# Fitting a nanobody to a charged site on a pyrophosphohydrolase

Charged side chains are comfortable in water, so a binder that buries them must offer something in return. This site on guanosine-3',5'-bis(diphosphate) 3'-pyrophosphohydrolase from Undibacterium posed that problem, with aspartates and glutamates scattered among arginines, tyrosines and nonpolar residues.

Target sequence: MSTLEKALATASQAHAGRIGEDGEAEVLHPIRVMLRLSDDEERQTALLHDTIEDGGMTAIELRAAGFSERIIEAVETLTGRPNETYDDYIRRVLLVPLAARVKRADVEEHASVVAQMPVNAEQQERMGNYERARIALSQA

Starting nanobody: QVQLVESGGGLVRTGGSLRLSCAASGSIFSISKVKWYRQAPGLQREWIATIYRSGRTDYASSVEGRFTGSRENEETVYLYLNNLEPEDTAVYYCEVILFHGELSYWGQGTQVTVSS

Backbone model:
């Protein structure tokens, strides 16, 4: 059985040495997402949710670290796929309840950071993505 | 707006090598994941490599051991193509994926032709 501490250690290693878009350590993003949740399985998933996307970890590595198949499935679901628009990604995430609950928290965290950035075309596109995602994820 | 330019393609003989580059404006590679694809005539686009923000790189089995991806700097990512074979002939594309898949951009592609 995996622990919150194991997920935190795994995320710390996977994100080590990188700086996020807000100028803070990259690992702080999954930590802030985790802090928006209270369920243990959701918190572990939130800590891990970008370990494949950003860290290049594999499901095999996550399984070897002791994470459950439910958590691994959710992390894989939360990882982007080739030729997938953001809206298609959100629709796919909605099919896996654990992933959807974590993505809801993730969207809120991203939106809070991006809303404070200089307004330009990219910032506006991202805020639009978050608004559509927030609506879709609230229906789950 | 992000603009991507692939370059480095050309005509090469079997067993030869090329270095493809994917260059972007605005120093976005430090915050992005980069994927390489190729598309041969009449076929669907095939994923061939992913260069993660961590620096880890994954390859399709068809190119593993022959192709190497790397980050050069904040503006350029390379794909080194070694031991090329005629079946590697294709248009090669890079995709820059920003902000965990929220935005992605594609280049126009660069042609690689491998003669026997």
């Amino acid at each position: 059985m995996s622990t919150l501490e194991k997920a935190l250690a795994t995320a710390s290693q996977a994100h080590a040495g990188r700086i996020g878009e807000d100028g803070e350590a990259e690992v702080l993003h999954p930590i802030r997402v985790m802090l928006r949740l209270s369920d243990d399985e959701e918190r572990q998933t939130a800590l891990l949710h970008d370990t494949i996307e950003d860290g290049g970890m594999t499901a095999i590595e996550l399984r070897a670290a002791g994470f459950s198949e439910r958590i691994i499935e959710a992390v894989e679901t939360l990882t982007g796929r080739p030729n997938e628009t953001y809206d298609d990604y959100i629709r796919r995430v909605l099919l896996v309840p654990l992933a959807a609950r974590v993505k809801r928290a993730d969207v809120e965290e991203h939106a809070s950071v991006v809303a404070q950035m200089p307004v330009n075309a990219e910032q506006q596109e991202r805020m639009g993505n978050y608004e559509r995602a927030r609506i879709a994820l609230s229906q789950a | 707006q992000v603009q991507l330019v692939e370059s480095g393609g050309g005509l090469v003989r079997t067993g030869g090598s090329l270095r493809l580059s994917c260059a972007a404006s605005g120093s976005i590679f430090s915050i992005s994941k980069v994927k390489w694809y190729r598309q041969a005539p009449g076929l669907q686009r095939e994923w061939i490599a992913t260069i993660y923000r961590s620096g880890r790189t994954d390859y399709a089995s068809s190119v593993e051991g022959r192709f190497t991806g790397s980050r050069e700097n904040e503006e350029t990512v390379y794909l080194y193509l070694n031991n090329l074979e005629p079946e590697d002939t294709a248009v090669y594309y890079c995709e820059v994926i920003l902000f965990h898949g929220e935005l992605s951009y594609w280049g126009q592609g660069t042609q690689v032709t491998v003669s026997s």

Every structure and change in binding here was computed, not measured. Numbering is sequential along each chain rather than by an antibody scheme, and residues belong to the nanobody unless labelled as the target's.

## 1. Positions 100, 102 and 103

The first mutant changed CDR3: H to Y at position 100, E to W at 102 and L to Y at 103. H100 had hydrogen-bonded to target D50 and D54, E102 had paired with target R126, and L103 had rested on the same helix. Predicted affinity diminished versus the starting design. No reliable pose emerged, so crowding by the larger rings was only a guess.

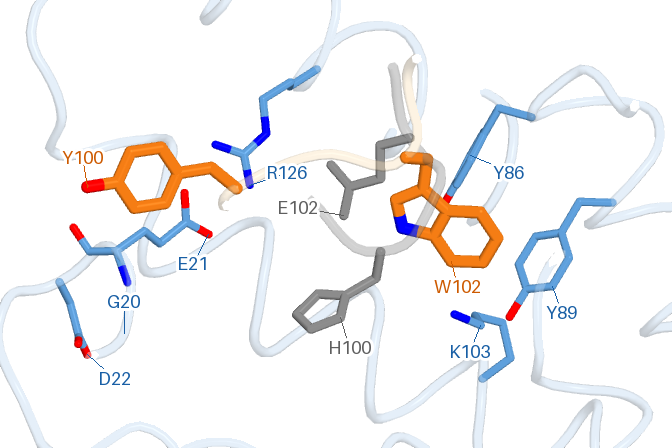
E to W at 102 and H to Y at 100, overlaid on the earlier pose, with old side chains gray, new ones orange and target residues, including Y86 and R126, blue. Dashes in these pictures mark polar contacts in a single prediction; the text counts only contacts that most of the models share.

## 2. Positions 52 and 99

Y to R at position 52 and F to K at 99 replaced rings lying against target G56 and target E21 and R126, respectively. Relative to the start, predicted binding improved, and both mutations were kept. The pose shifted: K99 formed salt bridges with target D50 and D54, R52 grazed the surface, and S27 and I28 gained hydrogen bonds to target E122. Added positive charge plausibly suited this acidic site.

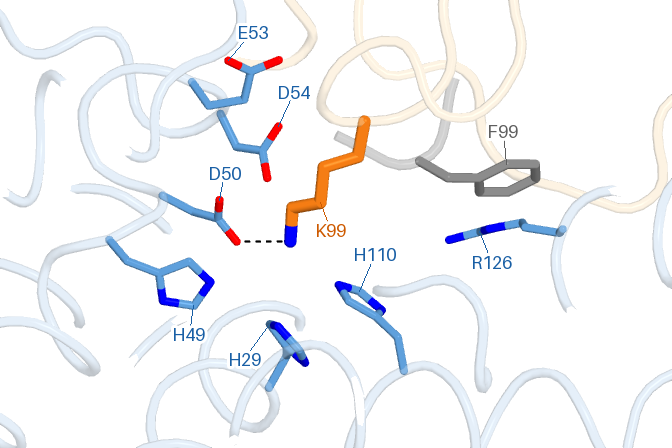
F to K at 99, near target D50, D54 and H110.

## 3. Positions 33, 54 and 102

Next came K to R at position 33, S to T at 54 and E to S at 102. The old residues had contacted target E53, G55 and R126, respectively. As far as predicted binding went, the combination was strongly detrimental. Without a trustworthy pose, the cause remained unclear.

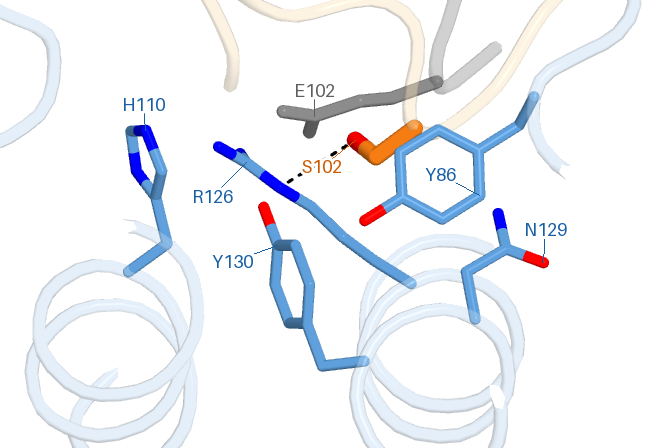
E to S at 102, near target Y86, R126 and Y130.

## 4. Positions 26 and 29

G to H at position 26 accompanied F to E at 29. G26 had skimmed target E122, while F29 had nestled among target V114, M117, E122, Q123 and R126. Predicted affinity fell sharply versus the best design so far. E29 lay against target E21, and S27 and I28 lost their bonds to target E122. A carboxylate probably could not replace the ring's packing.

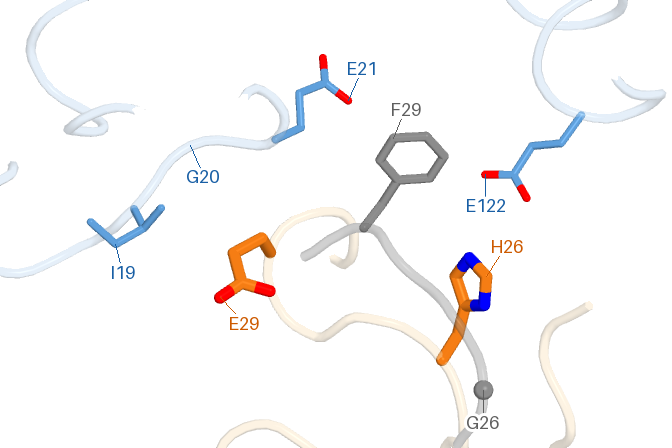
F to E at 29 and G to H at 26, near target E21 and E122, with the old binder overlaid on the new pose.

## 5. Positions 32, 33 and 99

This mutant combined S to N at position 32, K to A at 33 and K to R at 99, where the old residues had engaged target D50, E53 and D54. Modelled binding persisted about unchanged, and the mutations were not kept. N32 and R99 still bonded to target D54, while A33 lost the salt bridge to target E53, suggesting that bridge was dispensable.

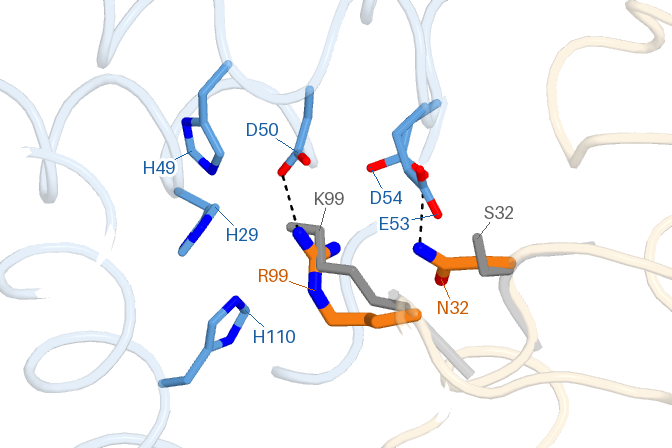
K to R at 99 and S to N at 32, near target D54 and H110.

## 6. Positions 33, 98 and 102

The mutations were K to S at position 33, L to I at 98 and E to D at 102. K33 had paired with target E53, L98 had brushed target R126, and E102 had engaged target Y86, R126, N129 and Y130. For predicted binding, the set was highly beneficial, and it was carried forward. D102 kept those partners, S33 and I98 made little contact, and K35 and Y37 reached target P82 and N83. Shorter side chains may have let the nanobody settle closer, though no single mutation could be credited.

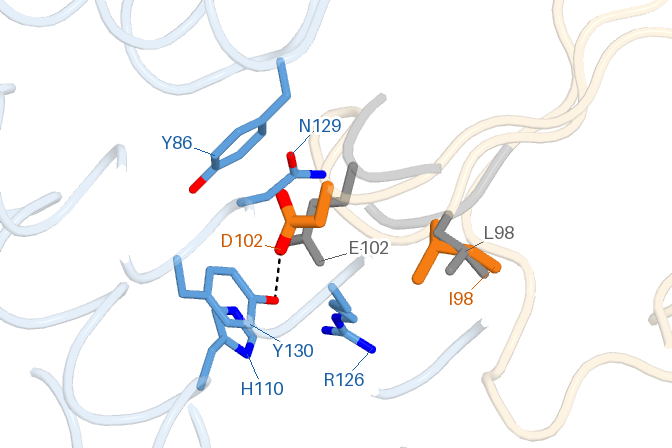
E to D at 102 and L to I at 98, near target Y86, R126 and Y130.

## 7. Positions 27 and 103

S to T at position 27 came with L to T at 103. S27 had hydrogen-bonded to target E122, and L103 had covered target E122, E125 and R126. Predicted affinity diminished greatly. T27 lost the bond, T103 retained only target R126, and F29 lost much of its packing, suggesting a looser grip on this helix.

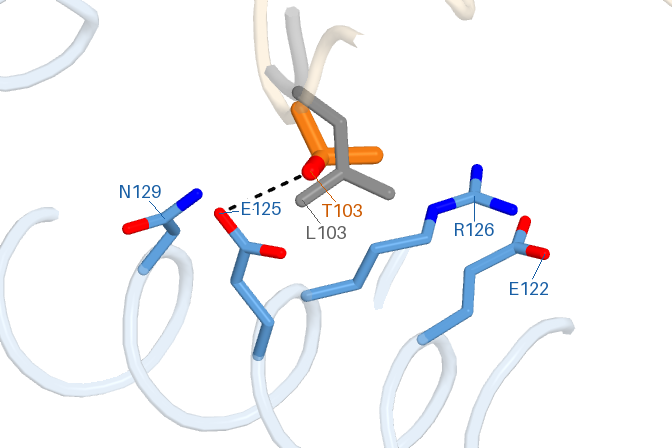
L to T at 103, near target E122, E125 and R126.

## 8. Positions 33 and 54

S to H at position 33 and S to T at 54 enlarged serines that had lightly touched the target loop from E53 to G56. Computed binding deteriorated severely. H33 hydrogen-bonded to target E53 and T54 met target G55, but K35 and R53 lost packing. The extra bulk may have displaced better contacts.

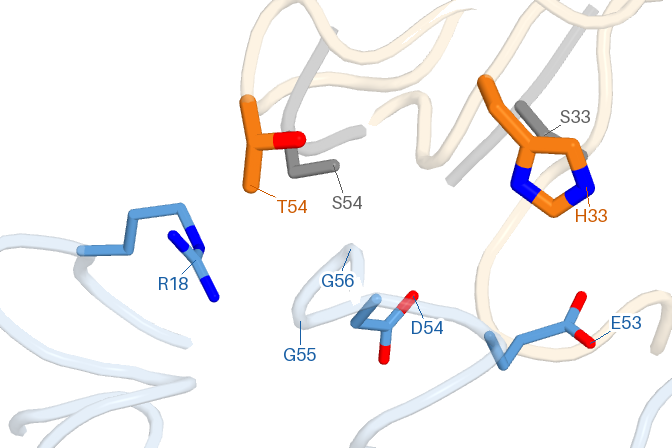
S to T at 54 and S to H at 33, near target E53 and G55.

## 9. Positions 26 and 103

G to H at position 26 returned, now with L to R at 103. G26 had bordered target E122, and L103 had lain along its helix. The pair was predicted to be very detrimental. H26 found no lasting partner, and although R103 formed a salt bridge with target E125, both it and F29 lost contact with target R126. The bridge apparently could not repay the lost packing.

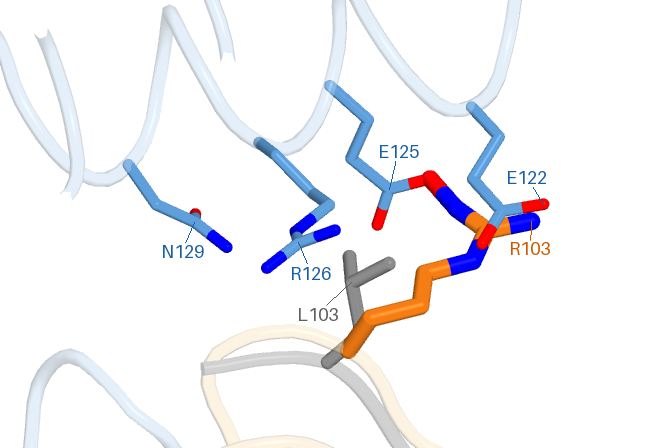
L to R at 103, near target E122, E125 and R126.

## 10. Positions 27, 35 and 99

This mutant carried S to D at position 27, K to V at 35 and K to P at 99. S27 had touched target E122, K35 target P82, and K99 target D54 and H110. Predicted affinity diminished. Those contacts faded, P99 leaned on target R126, and F29 loosened. Making the binder more negative probably suited the acidic surface poorly.

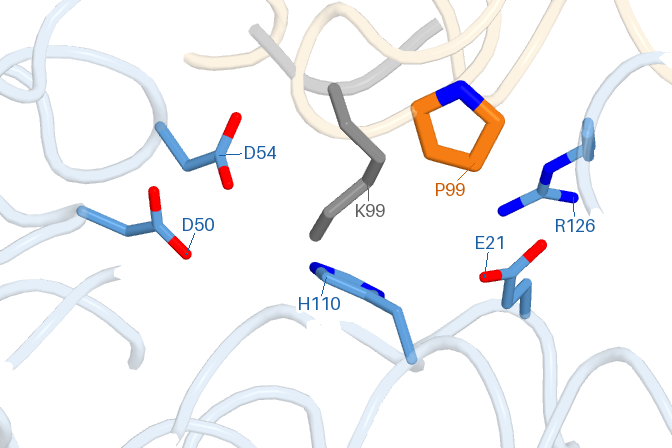
K to P at 99, near target D54, H110 and R126.

## 11. Positions 30 and 101

S to G at position 30 and G to R at 101 altered residues that had grazed target E21 and Y86, respectively. Relative to the best design so far, modelled binding deteriorated sharply. R101 paired with target E21 and E122 but approached the like-charged target R126. Accommodating it may have caused the accompanying shift in pose and loss of F29 packing.

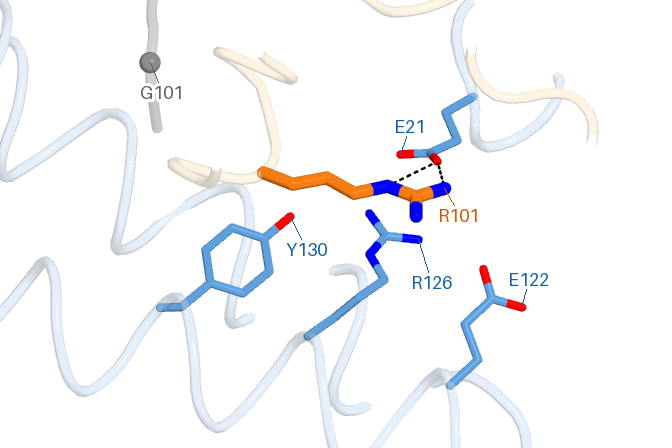
G to R at 101, near target E21, E122 and R126, with the old binder overlaid on the new pose.

## 12. Positions 30 and 53

S to N at position 30 joined R to H at 53. S30 had skimmed target E21, while R53 had bonded to target E26 and the backbone of target I19. As far as predicted binding went, this was highly detrimental. N30 made little contact, H53 kept its packing but neither bond, and F29 loosened again. Histidine probably lacked arginine's reach and charge.

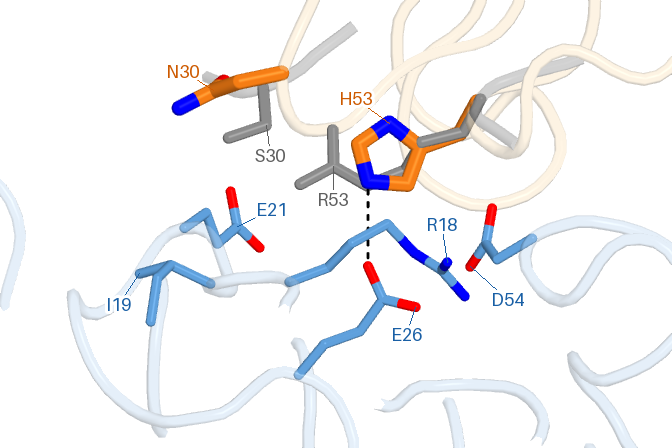
R to H at 53 and S to N at 30, near target R18, I19 and E26.

## 13. Positions 101 and 105

G to A at position 101, beside target Y86, was paired with Y to F at 105, which had hydrogen-bonded to target E122. Predicted affinity dropped steeply. F105 kept its packing without the bond, A101 made only glancing contacts, and K99 lost its bridge to target D54. Either the missing hydroxyl or the loss of glycine's flexibility could have been responsible.

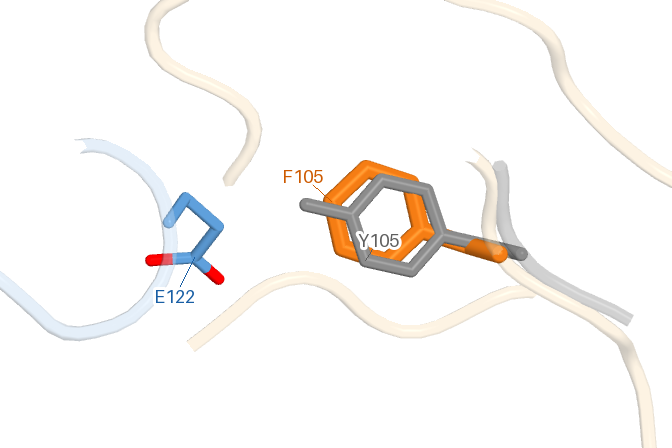
Y to F at 105, near target E122.

## 14. Positions 28 and 97

The mutations were I to T at position 28 and I to L at 97. I28 had bonded to target E122 through its backbone, and I97 had no steady partner. Predicted binding improved, and both were kept. T28 added a hydrogen bond to target E122, a plausible source of the gain, although L97, still out of contact, may have acted indirectly. K99 traded its bridge to target D54 for packing against target E21.

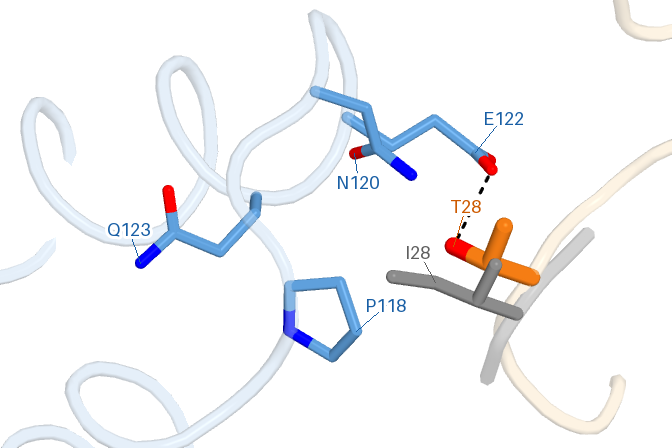
I to T at 28, near target N120, E122 and Q123.

## 15. Positions 29 and 101

F to T at position 29 came with G to Y at 101. F29 had sat against target M117, E122, Q123 and R126, and G101 near target Y86. The pair was strongly detrimental to predicted binding. Y101 spread over target G80, E84, Y86 and Y89, and T29 bonded to target E122, but S27 and T28 let go of it. The F29 ring had probably held CDR1 in place.

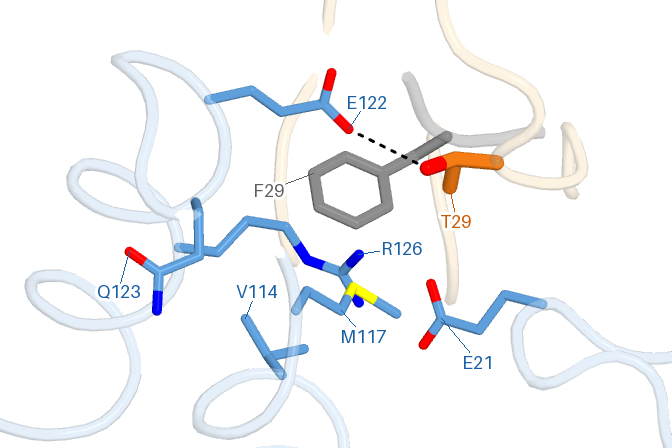
F to T at 29, near target M117, E122 and R126.

## 16. Positions 29 and 98

F to N at position 29 replaced the same ring, while I to R at 98 replaced a light contact with target R126. Computed affinity diminished versus the best design so far. N29 only brushed target E21, and R98 paired with target E122 close to the positive target R126. S27 and T28 again lost their bonds, consistent with an anchoring role for F29.

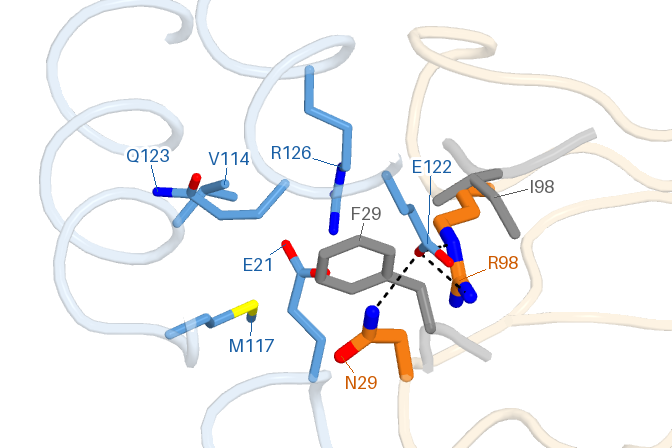
F to N at 29 and I to R at 98, near target E21, E122 and R126.

## 17. Positions 29, 102 and 105

This mutant combined F to D at position 29, D to S at 102 and Y to N at 105. F29 and Y105 had contacted target E122, and D102 had paired with target R126. Predicted binding deteriorated greatly. D29 and N105 had no stable contacts, and S102 kept everything but the salt bridge. Lost ring packing and lost charge pairing may both have contributed.

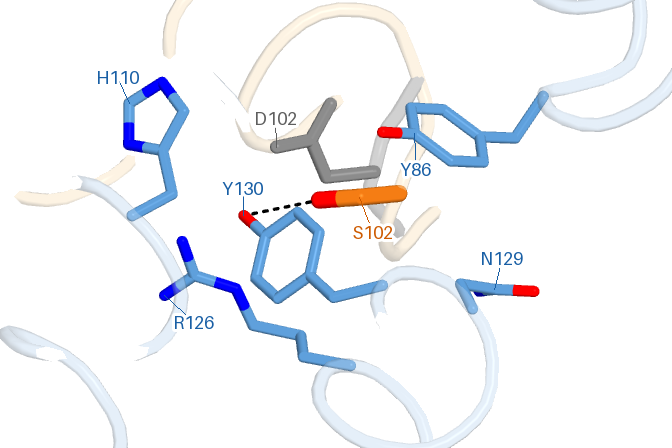
D to S at 102, near target Y86, R126 and Y130.

## The resulting design and the target's preferences

Mutant 14 was the overall best, predicted to bind far better than the start. It carried the new residues T28, S33, R52, L97, I98, K99 and D102.

Final sequence: QVQLVESGGGLVRTGGSLRLSCAASGSTFSISSVKWYRQAPGLQREWIATIRRSGRTDYASSVEGRFTGSRENEETVYLYLNNLEPEDTAVYYCEVLIKHGDLSYWGQGTQVTVSS

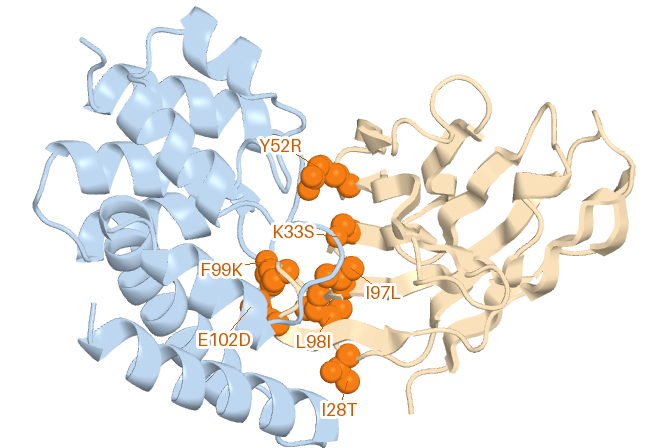
The final complex, with the target pale blue, the binder pale orange and side chains that differ from the start as orange spheres.

The predictions favored a close fit around the target helix bearing E122 and R126: an aromatic F29 and nonpolar L103 for packing, hydroxyls at 27, 28 and 105 for target E122, and a short acid at 102 for target R126. Toward the other acidic patches, they favored positive residues at 52, 53 and 99, with H100 bonding to target D50. Small residues suited 33, 54 and 101, while K35, Y37 and W47 met the target loop at P82 and N83.

These preferences were inferred from mutations made in groups. The predictions disfavored mutants with polar replacements for F29, added acids in CDR1 or anything larger than glycine at 101. New salt bridges did not rescue mutants that gave up the packing around F29.